# Minibinder variants against the phosphocarrier protein HPr

A phenylalanine on one of the target's helices sits at the centre of this site, its ring surrounded by binder side chains. The target is the bacterial phosphocarrier protein HPr, and the binder is a helical minibinder of 64 residues.

Target sequence: MFPKKQPILLPERQKPQPQCGGREQFMKQFVYTITDENGIHARPAGQLVQAAKAYESEITLTKGDKTASAKKLFALMGLGVKQGDPVTVTVEGSDEAEAAAGVEAFLKANL

Starting binder: SRKERLKRKFIKKFKDIGFEEKDDLVRLMIEDINEIKEEDLDEEFYLKTFEKQKPFFIELKKNQ

In silico complex, binder last:
């Protein structure tokens, strides 16, 4: 269960969107700036992994030249993401719209 | 193998701070190591990451 700052697992309906940036891509992509003072540390990292594993889509976070799957706990924590760092989230798969919306909501609520 | 030795080492490290092998965090760590190619296995990366995160792991266990 996620920490209570908002309803558990945001039920909000994401707007239908074709692609991040609207360029010929068939995946979802967005940038999120981390606000947690400890970055992507054990608690939110573990919760993110569990949330991400509910989706079939591949979900990756990129900081600079480093990329980690959102489904791999130590890879995520090992990115070295700190407060104020922008991370690019890339989502590709059969449920990419739901996965992208769910991950973005998670990041806003917990990181 | 190097993977098996590393997994056993980190299971022990987690147990030392109150976790059990069945706990989600421990199982997720094992899964991460299993999916690494042997040639890419970097024990130092896991050690550094564990030590940096250890206070947070302890806090998580304490709140269960």
């Amino acid at each position: 269960m996620f920490p209570k700052k908002q309803p558990i697992l945001l039920p909000e309906r994401q707007k239908p969107q074709p692609q991040c940036g609207g360029r010929e891509q068939f995946m979802k992509q967005f940038v999120y700036t981390i606000t947690d003072e400890n970055g992507i540390h054990a608690r939110p990292a573990g919760q993110l992994v569990q949330a991400a594993k509910a989706y079939e889509s591949e979900i990756t976070l990129t900081k600079g030249d480093k990329t980690a799957s959102a489904k791999k706990l130590f890879a995520l924590m090992g990115l070295g993401v700190k407060q104020g760092d922008p991370v690019t989230v890339t989502v590709e798969g059969s449920d990419e719209a739901e996965a992208a919306a769910g991950v973005e909501a998670f990041l806003k609520a917990n990181l | 193998s190097r993977k098996e030795r590393l997994k056993r080492k980190f299971i022990k490290k987690f147990k030392d701070i109150g976790f059990e092998e069945k706990d989600d965090l421990v199982r997720l760590m094992i899964e991460d190591i299993n999916e690494i190619k042997e040639e890419d296995l970097d024990e130092e990366f896991y050690l550094k990451t564990f030590e940096k995160q250890k206070p947070f792991f302890i806090e998580l266990k304490k709140n269960q």

All structures and effects on binding here are computed predictions, not measurements.

In the starting complex, target F74 is surrounded by binder F14 from helix 1, M29 from helix 2, and F45, Y46, T49 and F57 from helix 3. Binder helix 2 also meets target V49, K53, K72 and L73, while helix 3 runs past target G78 and M77 toward N38, H41, A42 and R43. Each candidate is compared with its parent, the best design up to that point. Mutations always refer to the binder.

## 1. M29Q/L60H

M29Q/L60H is expected to give a weaker binder than the starting design. On helix 2, Q29 still lies against target F74 but offers the ring a polar amide. On helix 3, H60 keeps the leucine's contact with target R43 and loses A42. Reduced nonpolar contact at either position could be responsible.

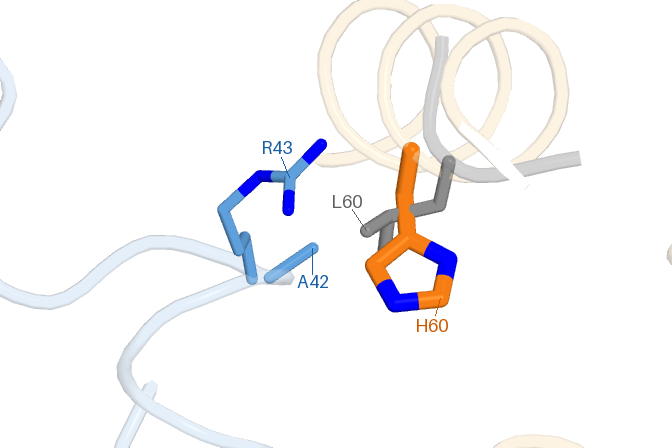
L60H beside target A42 and R43, with the old side chain in gray, the new one in orange and target residues in blue. In every panel, a dashed line is a polar contact in that particular model; a bond that most other predictions lack is treated as absent in the text.

## 2. T49I/Q53N

With T49I/Q53N, the candidate is expected to be a much weaker binder. Both positions lie on helix 3. I49 retains the threonine's contacts with target F74 and M77 and adds G78. N53 still hydrogen-bonds to the backbone of target A42 and touches M77, but the shorter amide no longer reaches H41. That loss is a plausible cause, though this pair cannot separate the mutations.

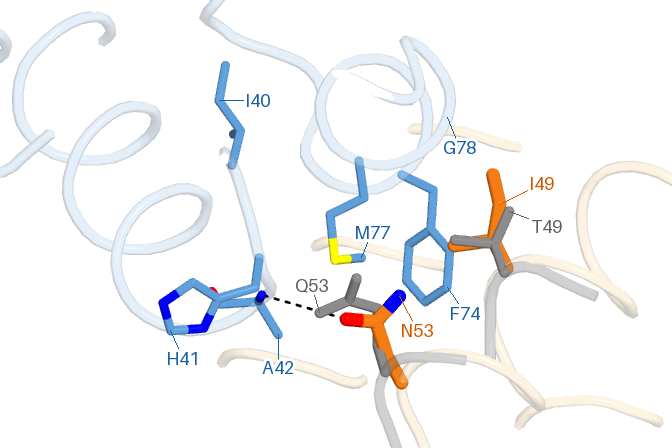
T49I and Q53N with target H41, A42, F74, M77 and G78.

## 3. E31R/D32Y

The helix 2 pair E31R/D32Y is expected to make a far weaker binder. In the parent, E31 forms a salt bridge with target K53, and D32 hydrogen-bonds to the backbone of target L73, F74 and A75. The candidate cannot be placed reliably, so its contacts are unknown. Arginine may repel the lysine, and tyrosine probably cannot replace a compact carboxylate at the start of a target helix.

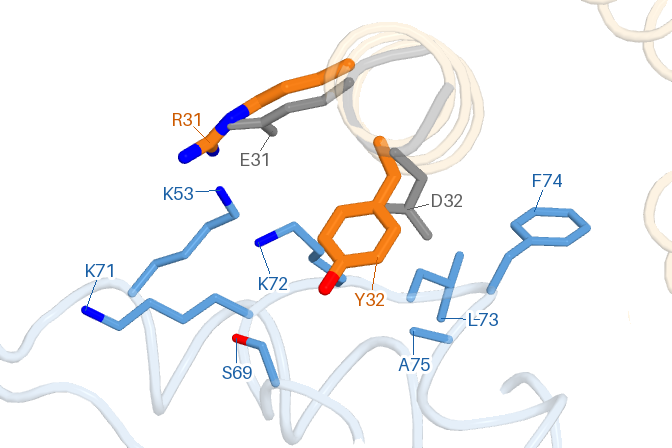
E31R and D32Y laid onto the parent's pose, near target K53 and K72 through A75.

## 4. L25M/D32M

L25M/D32M is also expected to be a much weaker binder. The parent's L25 rests against target L73, close to the backbone that D32 engages. No dependable complex is predicted for the candidate. Methionine preserves the nonpolar character of position 25 but is a poor hydrogen-bond acceptor at 32, making the lost carboxylate the likelier, though unproven, cause.

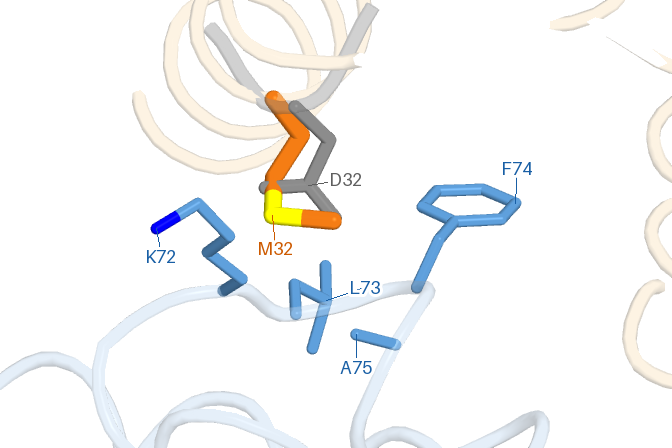
D32M superimposed on the parent's pose, with target K72, L73, F74 and A75.

## 5. L25H/L28F

The candidate carrying L25H/L28F is expected to be a far weaker binder. In the parent, both helix 2 leucines cover target L73, and L28 also meets V49 and K53. The new binding arrangement is uncertain. A polar histidine may suit this patch poorly, or the larger phenylalanine may crowd it.

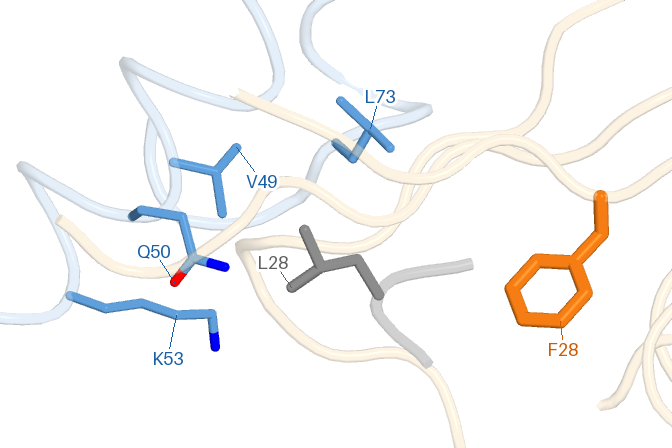
L28F overlaid on the parent's pose, among target V49, Q50, K53 and L73.

## 6. E35Y/Y46I

A much weaker binder is expected from E35Y/Y46I. It removes the helix 2 glutamate that pairs with target K72 and a helix 3 ring that lies against target F74. Either loss could matter, but the predicted complex is too uncertain to show what the replacements do.

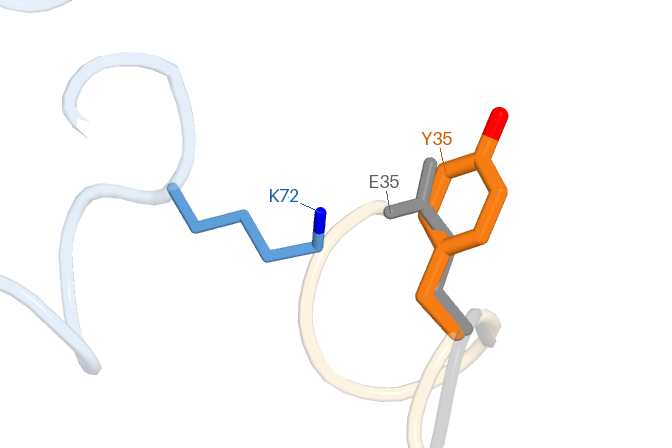
E35Y placed on the parent's pose, next to target K72.

## 7. Q53M

Q53M alone is expected to produce a far weaker binder. The parent's glutamine lies against target H41 and M77 while hydrogen-bonding to the backbone of A42. Methionine has similar reach but no amide, which suggests that this position needs a polar tip. The candidate has no trustworthy placement against which to check that inference.

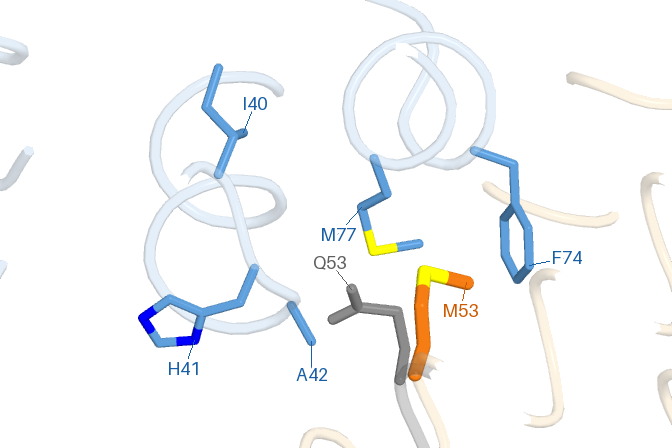
Q53M laid onto the parent's pose, with target H41, A42 and M77.

## 8. F56D/F57I

F56D/F57I, on helix 3, is expected to be a much weaker binder. D56 gives up the ring's contact with target N38 but hydrogen-bonds to H41 and the backbone of A42 and R43. I57 only grazes target A42, whereas F57 covers A42, F74 and M77. Binder F50 gains contact with target F74. The new interactions apparently fail to repay the lost aromatic packing.

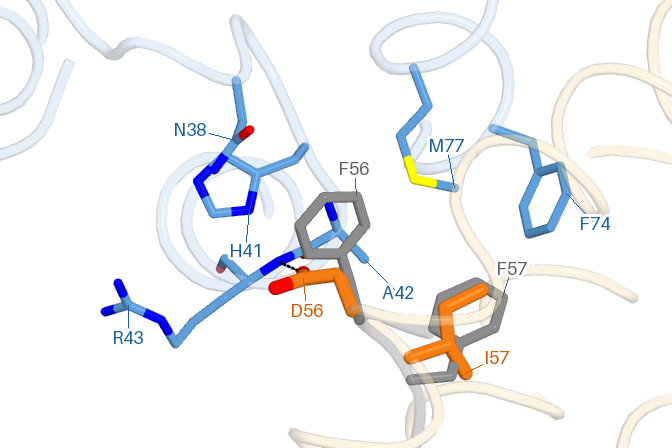
F56D and F57I facing target N38, H41, A42, R43, F74 and M77.

## 9. Q53E

Q53E is expected to yield a weaker binder. Glutamate keeps the contacts with target H41 and M77 and the hydrogen bond to the A42 backbone, so the contacts do not explain the drop. One possibility is that partly burying a charge costs more than burying a neutral amide.

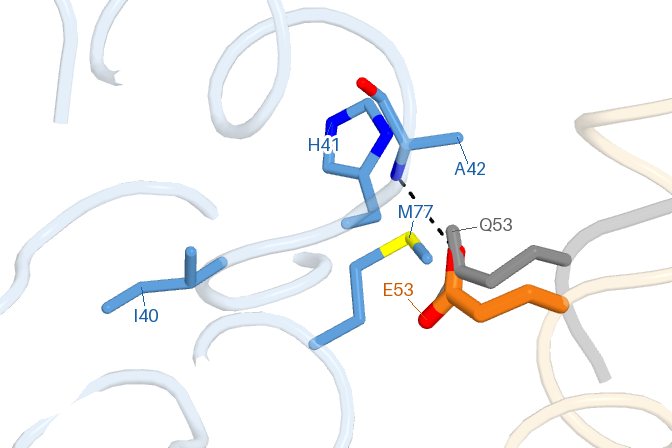
Q53E beside target I40, H41, A42 and M77.

## 10. D24M/T49I

With D24M/T49I, the candidate is expected to be a stronger binder, and it becomes the parent. On helix 2, D24 only brushes target Q50, while M24 settles against G46 and Q50. I49 adds target G78 to its contacts with F74 and M77. Elsewhere, binder L25 eases away from target L73, and binder F57 from target F74.

Broader nonpolar coverage plausibly outweighs those losses, though neither mutation can be credited alone. The presence of T49I here also points toward Q53N as the trouble in candidate 2.

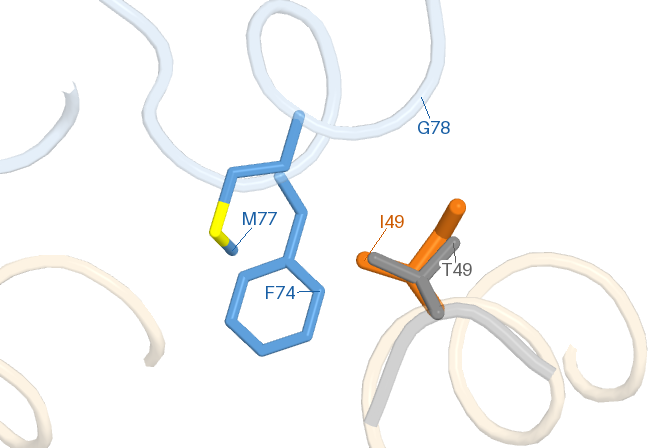
T49I against target F74, M77 and G78.

## 11. F45I/F56N

F45I/F56N is expected to be a far weaker binder than the new parent. I45 loses the ring's contact with target G78, and N56 scarcely reaches target H41, where F56 covers both N38 and H41. Other contacts shift too: binder L25 gains target A42, binder L28 trades target K53 for G46, and binder Q53 and L60 lose target H41 and A42, respectively. Removing rings from both ends of the helix 3 contact surface may unsettle its fit.

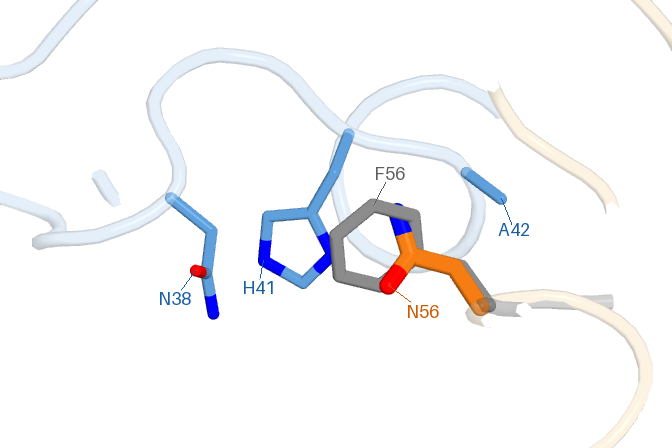
F56N near target N38, H41 and A42.

## 12. F45R

F45R is expected to leave binding about unchanged, and the parent is retained. R45 only skims target A75 and G78, where F45 rests on G78, while binder D32 regains a hydrogen bond to the target's A75 backbone. The ring at 45 seems dispensable. This casts suspicion on F56N in candidate 11, although isoleucine at 45 need not behave like arginine.

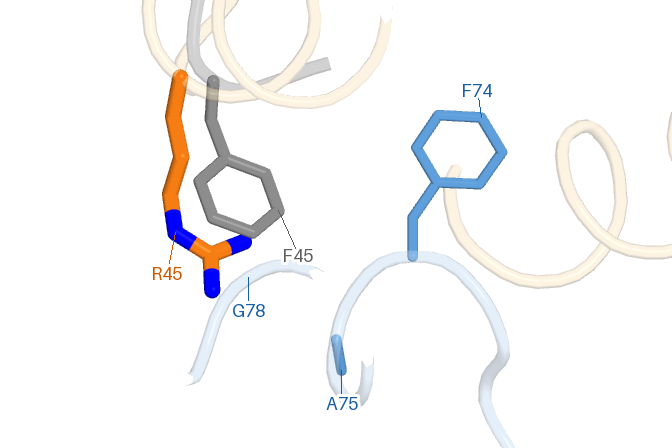
F45R alongside target F74, A75 and G78.

## 13. L25F/F56Q

A weaker binder is expected from L25F/F56Q. F25 makes fuller contact with target A42 than the leucine does. Q56 touches and hydrogen-bonds to target H41 but loses N38. As in candidate 11, binder Q53 and L60 lose target H41 and A42. The recurrence suggests that F56 helps seat its neighbours, though it is not mutated alone in either case.

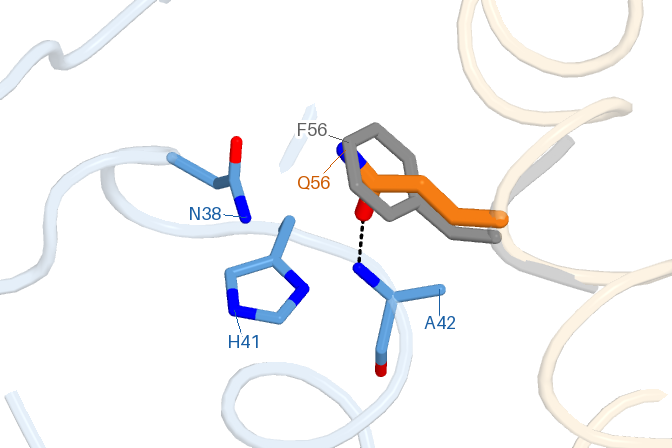
F56Q with target N38, H41 and A42.

## 14. D32E

The single mutation D32E is expected to give a stronger binder and is carried forward. In the parent, D32 touches target K72 and L73 and hydrogen-bonds to the backbone of L73 and F74. E32 lies against K72 and F74 and extends the hydrogen bonding to A75. Binder L25 and F57 also recover their contacts with target L73 and F74, respectively.

The first turn of a helix exposes backbone NH groups, which suit a carboxylate. Glutamate's extra methylene probably lets the acid reach them while the surrounding side chains sit more comfortably.

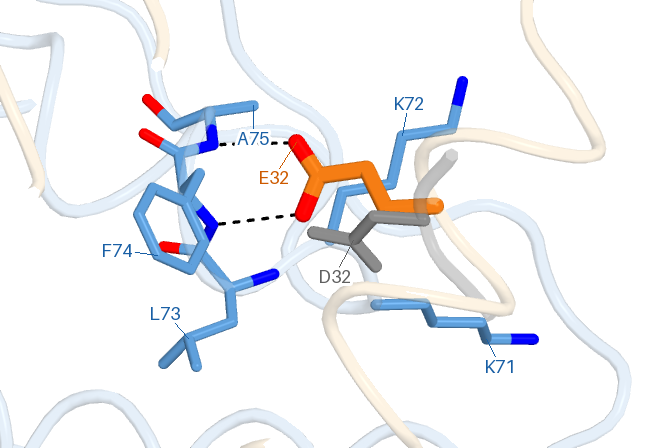
D32E beside target K72, L73, F74 and A75.

## 15. L28D/Q53N

L28D/Q53N is expected to be a much weaker binder. D28 forms a salt bridge with target K53 but abandons the leucine's packing against V49, K53 and L73. N53 touches target A42 and M77 and keeps the backbone hydrogen bond, yet loses H41. Binder F50 also loses target F74. The added charge pair appears too little to offset these losses.

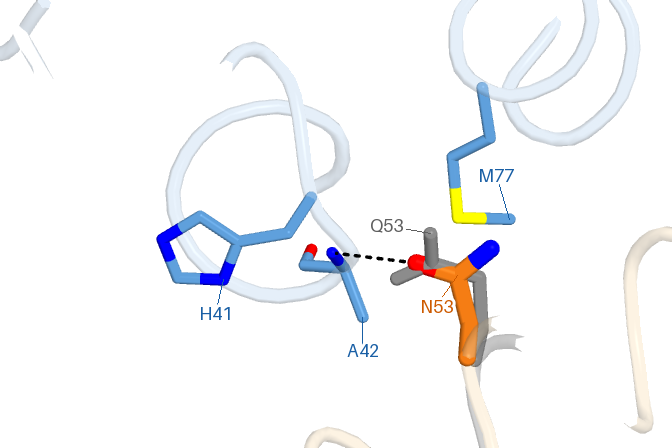
Q53N in the double mutant, with target H41, A42 and M77.

## 16. Q53N

On its own, Q53N is expected to make a far weaker binder. N53 retains only target M77, losing H41 and the hydrogen bond to the A42 backbone, and binder L25 slips off target L73. Shortening this side chain is thus enough for a large predicted loss, which leaves the cost of L28D unresolved. Every N53 candidate loses target H41, suggesting that reach matters as well as the amide.

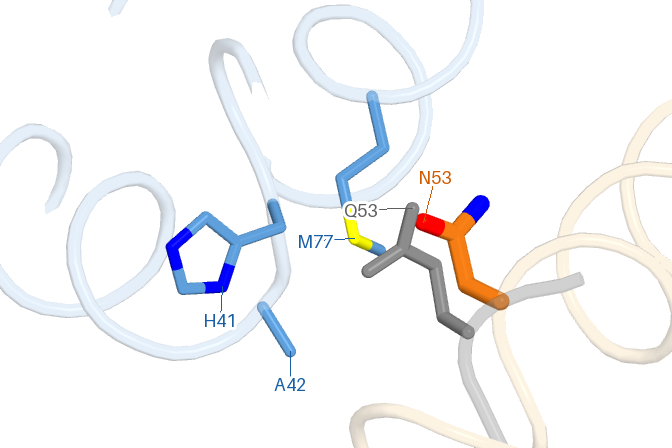
Q53N alone, with target H41, A42 and M77.

## 17. F10L/L60Y

The candidate with F10L/L60Y is expected to be a stronger binder and takes over as the parent. Position 10, on helix 1, has no consistent target contact with either side chain. Y60 gives up the leucine's contact with target A42, stays against R43 and gains a backbone hydrogen bond to it. An aromatic ring is a good partner for arginine, making L60Y the more visible explanation, but F10L could contribute through the binder's own fold.

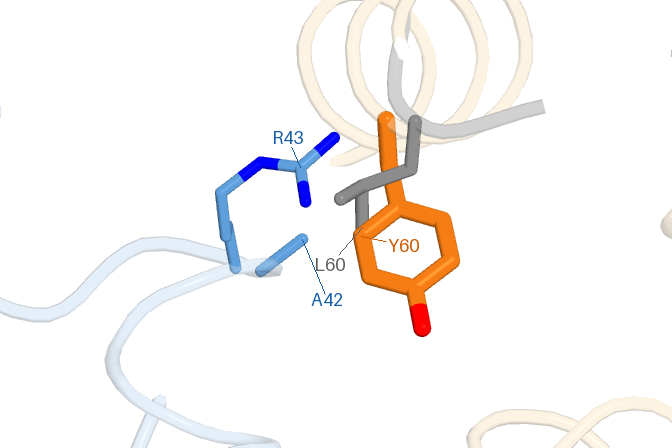
L60Y next to target A42 and R43.

## 18. L28F/F50Y

L28F/F50Y is expected to bind about as well as the parent and is not adopted. F28 keeps target V49, K53 and L73 and adds Q50, while Y50 on helix 3 meets target F74 as the phenylalanine does. Position 28 appears to have room for a ring. That makes L25H the likelier problem in candidate 5, although the parents differ.

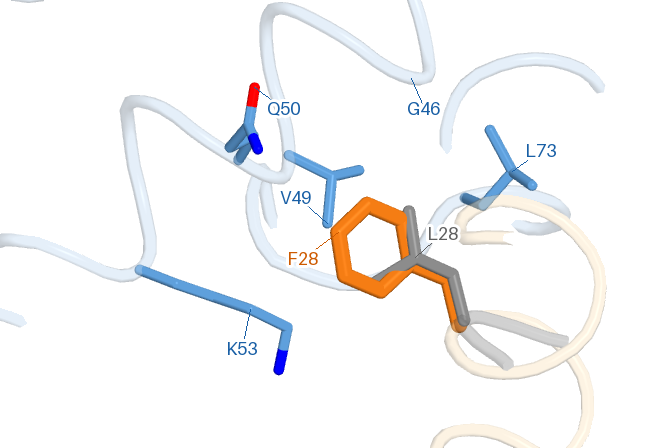
L28F among target G46, V49, Q50, K53 and L73.

## The resulting design

Candidate 17 is the best overall. It carries F10L/D24M/D32E/T49I/L60Y and is expected to be a much stronger binder than the starting design, with a confidently predicted interface.

Final binder: SRKERLKRKLIKKFKDIGFEEKDMLVRLMIEEINEIKEEDLDEEFYLKIFEKQKPFFIEYKKNQ

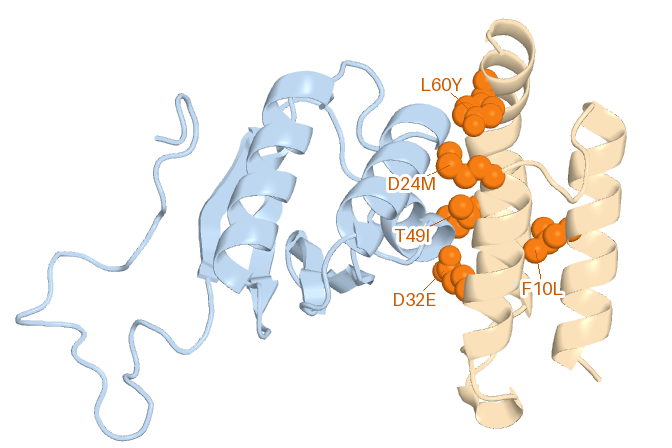
The whole final complex, with the target in pale blue, the binder in pale orange and side chains that differ from the start as orange spheres.

## What this target wants from a binder

The predictions favor a largely nonpolar enclosure for target F74, supplied by binder F14, M29, F45, Y46, I49, F50 and F57, with I49 and F57 also covering target M77. There is some latitude: arginine at 45 is tolerated, as is tyrosine at 50 together with phenylalanine at 28. Along helix 2, they favor nonpolar side chains at 24, 25 and 28 against target G46, V49, Q50 and L73.

Two polar binder positions have the clearest preferences, because single mutations isolate them. Position 32 favors glutamate over aspartate for engaging the backbone of target L73 through A75. Position 53 favors glutamine, which is neutral, can hydrogen-bond to the target's A42 backbone and is long enough to meet H41. Further along helix 3, the favored design keeps phenylalanine at 56 and sets tyrosine at 60 against target R43, though that evidence comes from paired mutations.

The predictions disfavor asparagine, methionine or glutamate at 53. They also disfavor combinations that remove the acid at 32, put polar residues on the nonpolar face of helix 2, or replace the rings at 46, 56 or 57. The acids at 31 and 35, which face target lysines, are prudent to keep, though neither is tested alone. An added hydrogen bond or salt bridge does not improve predicted binding in the candidates that give up the packing of L28 or F56.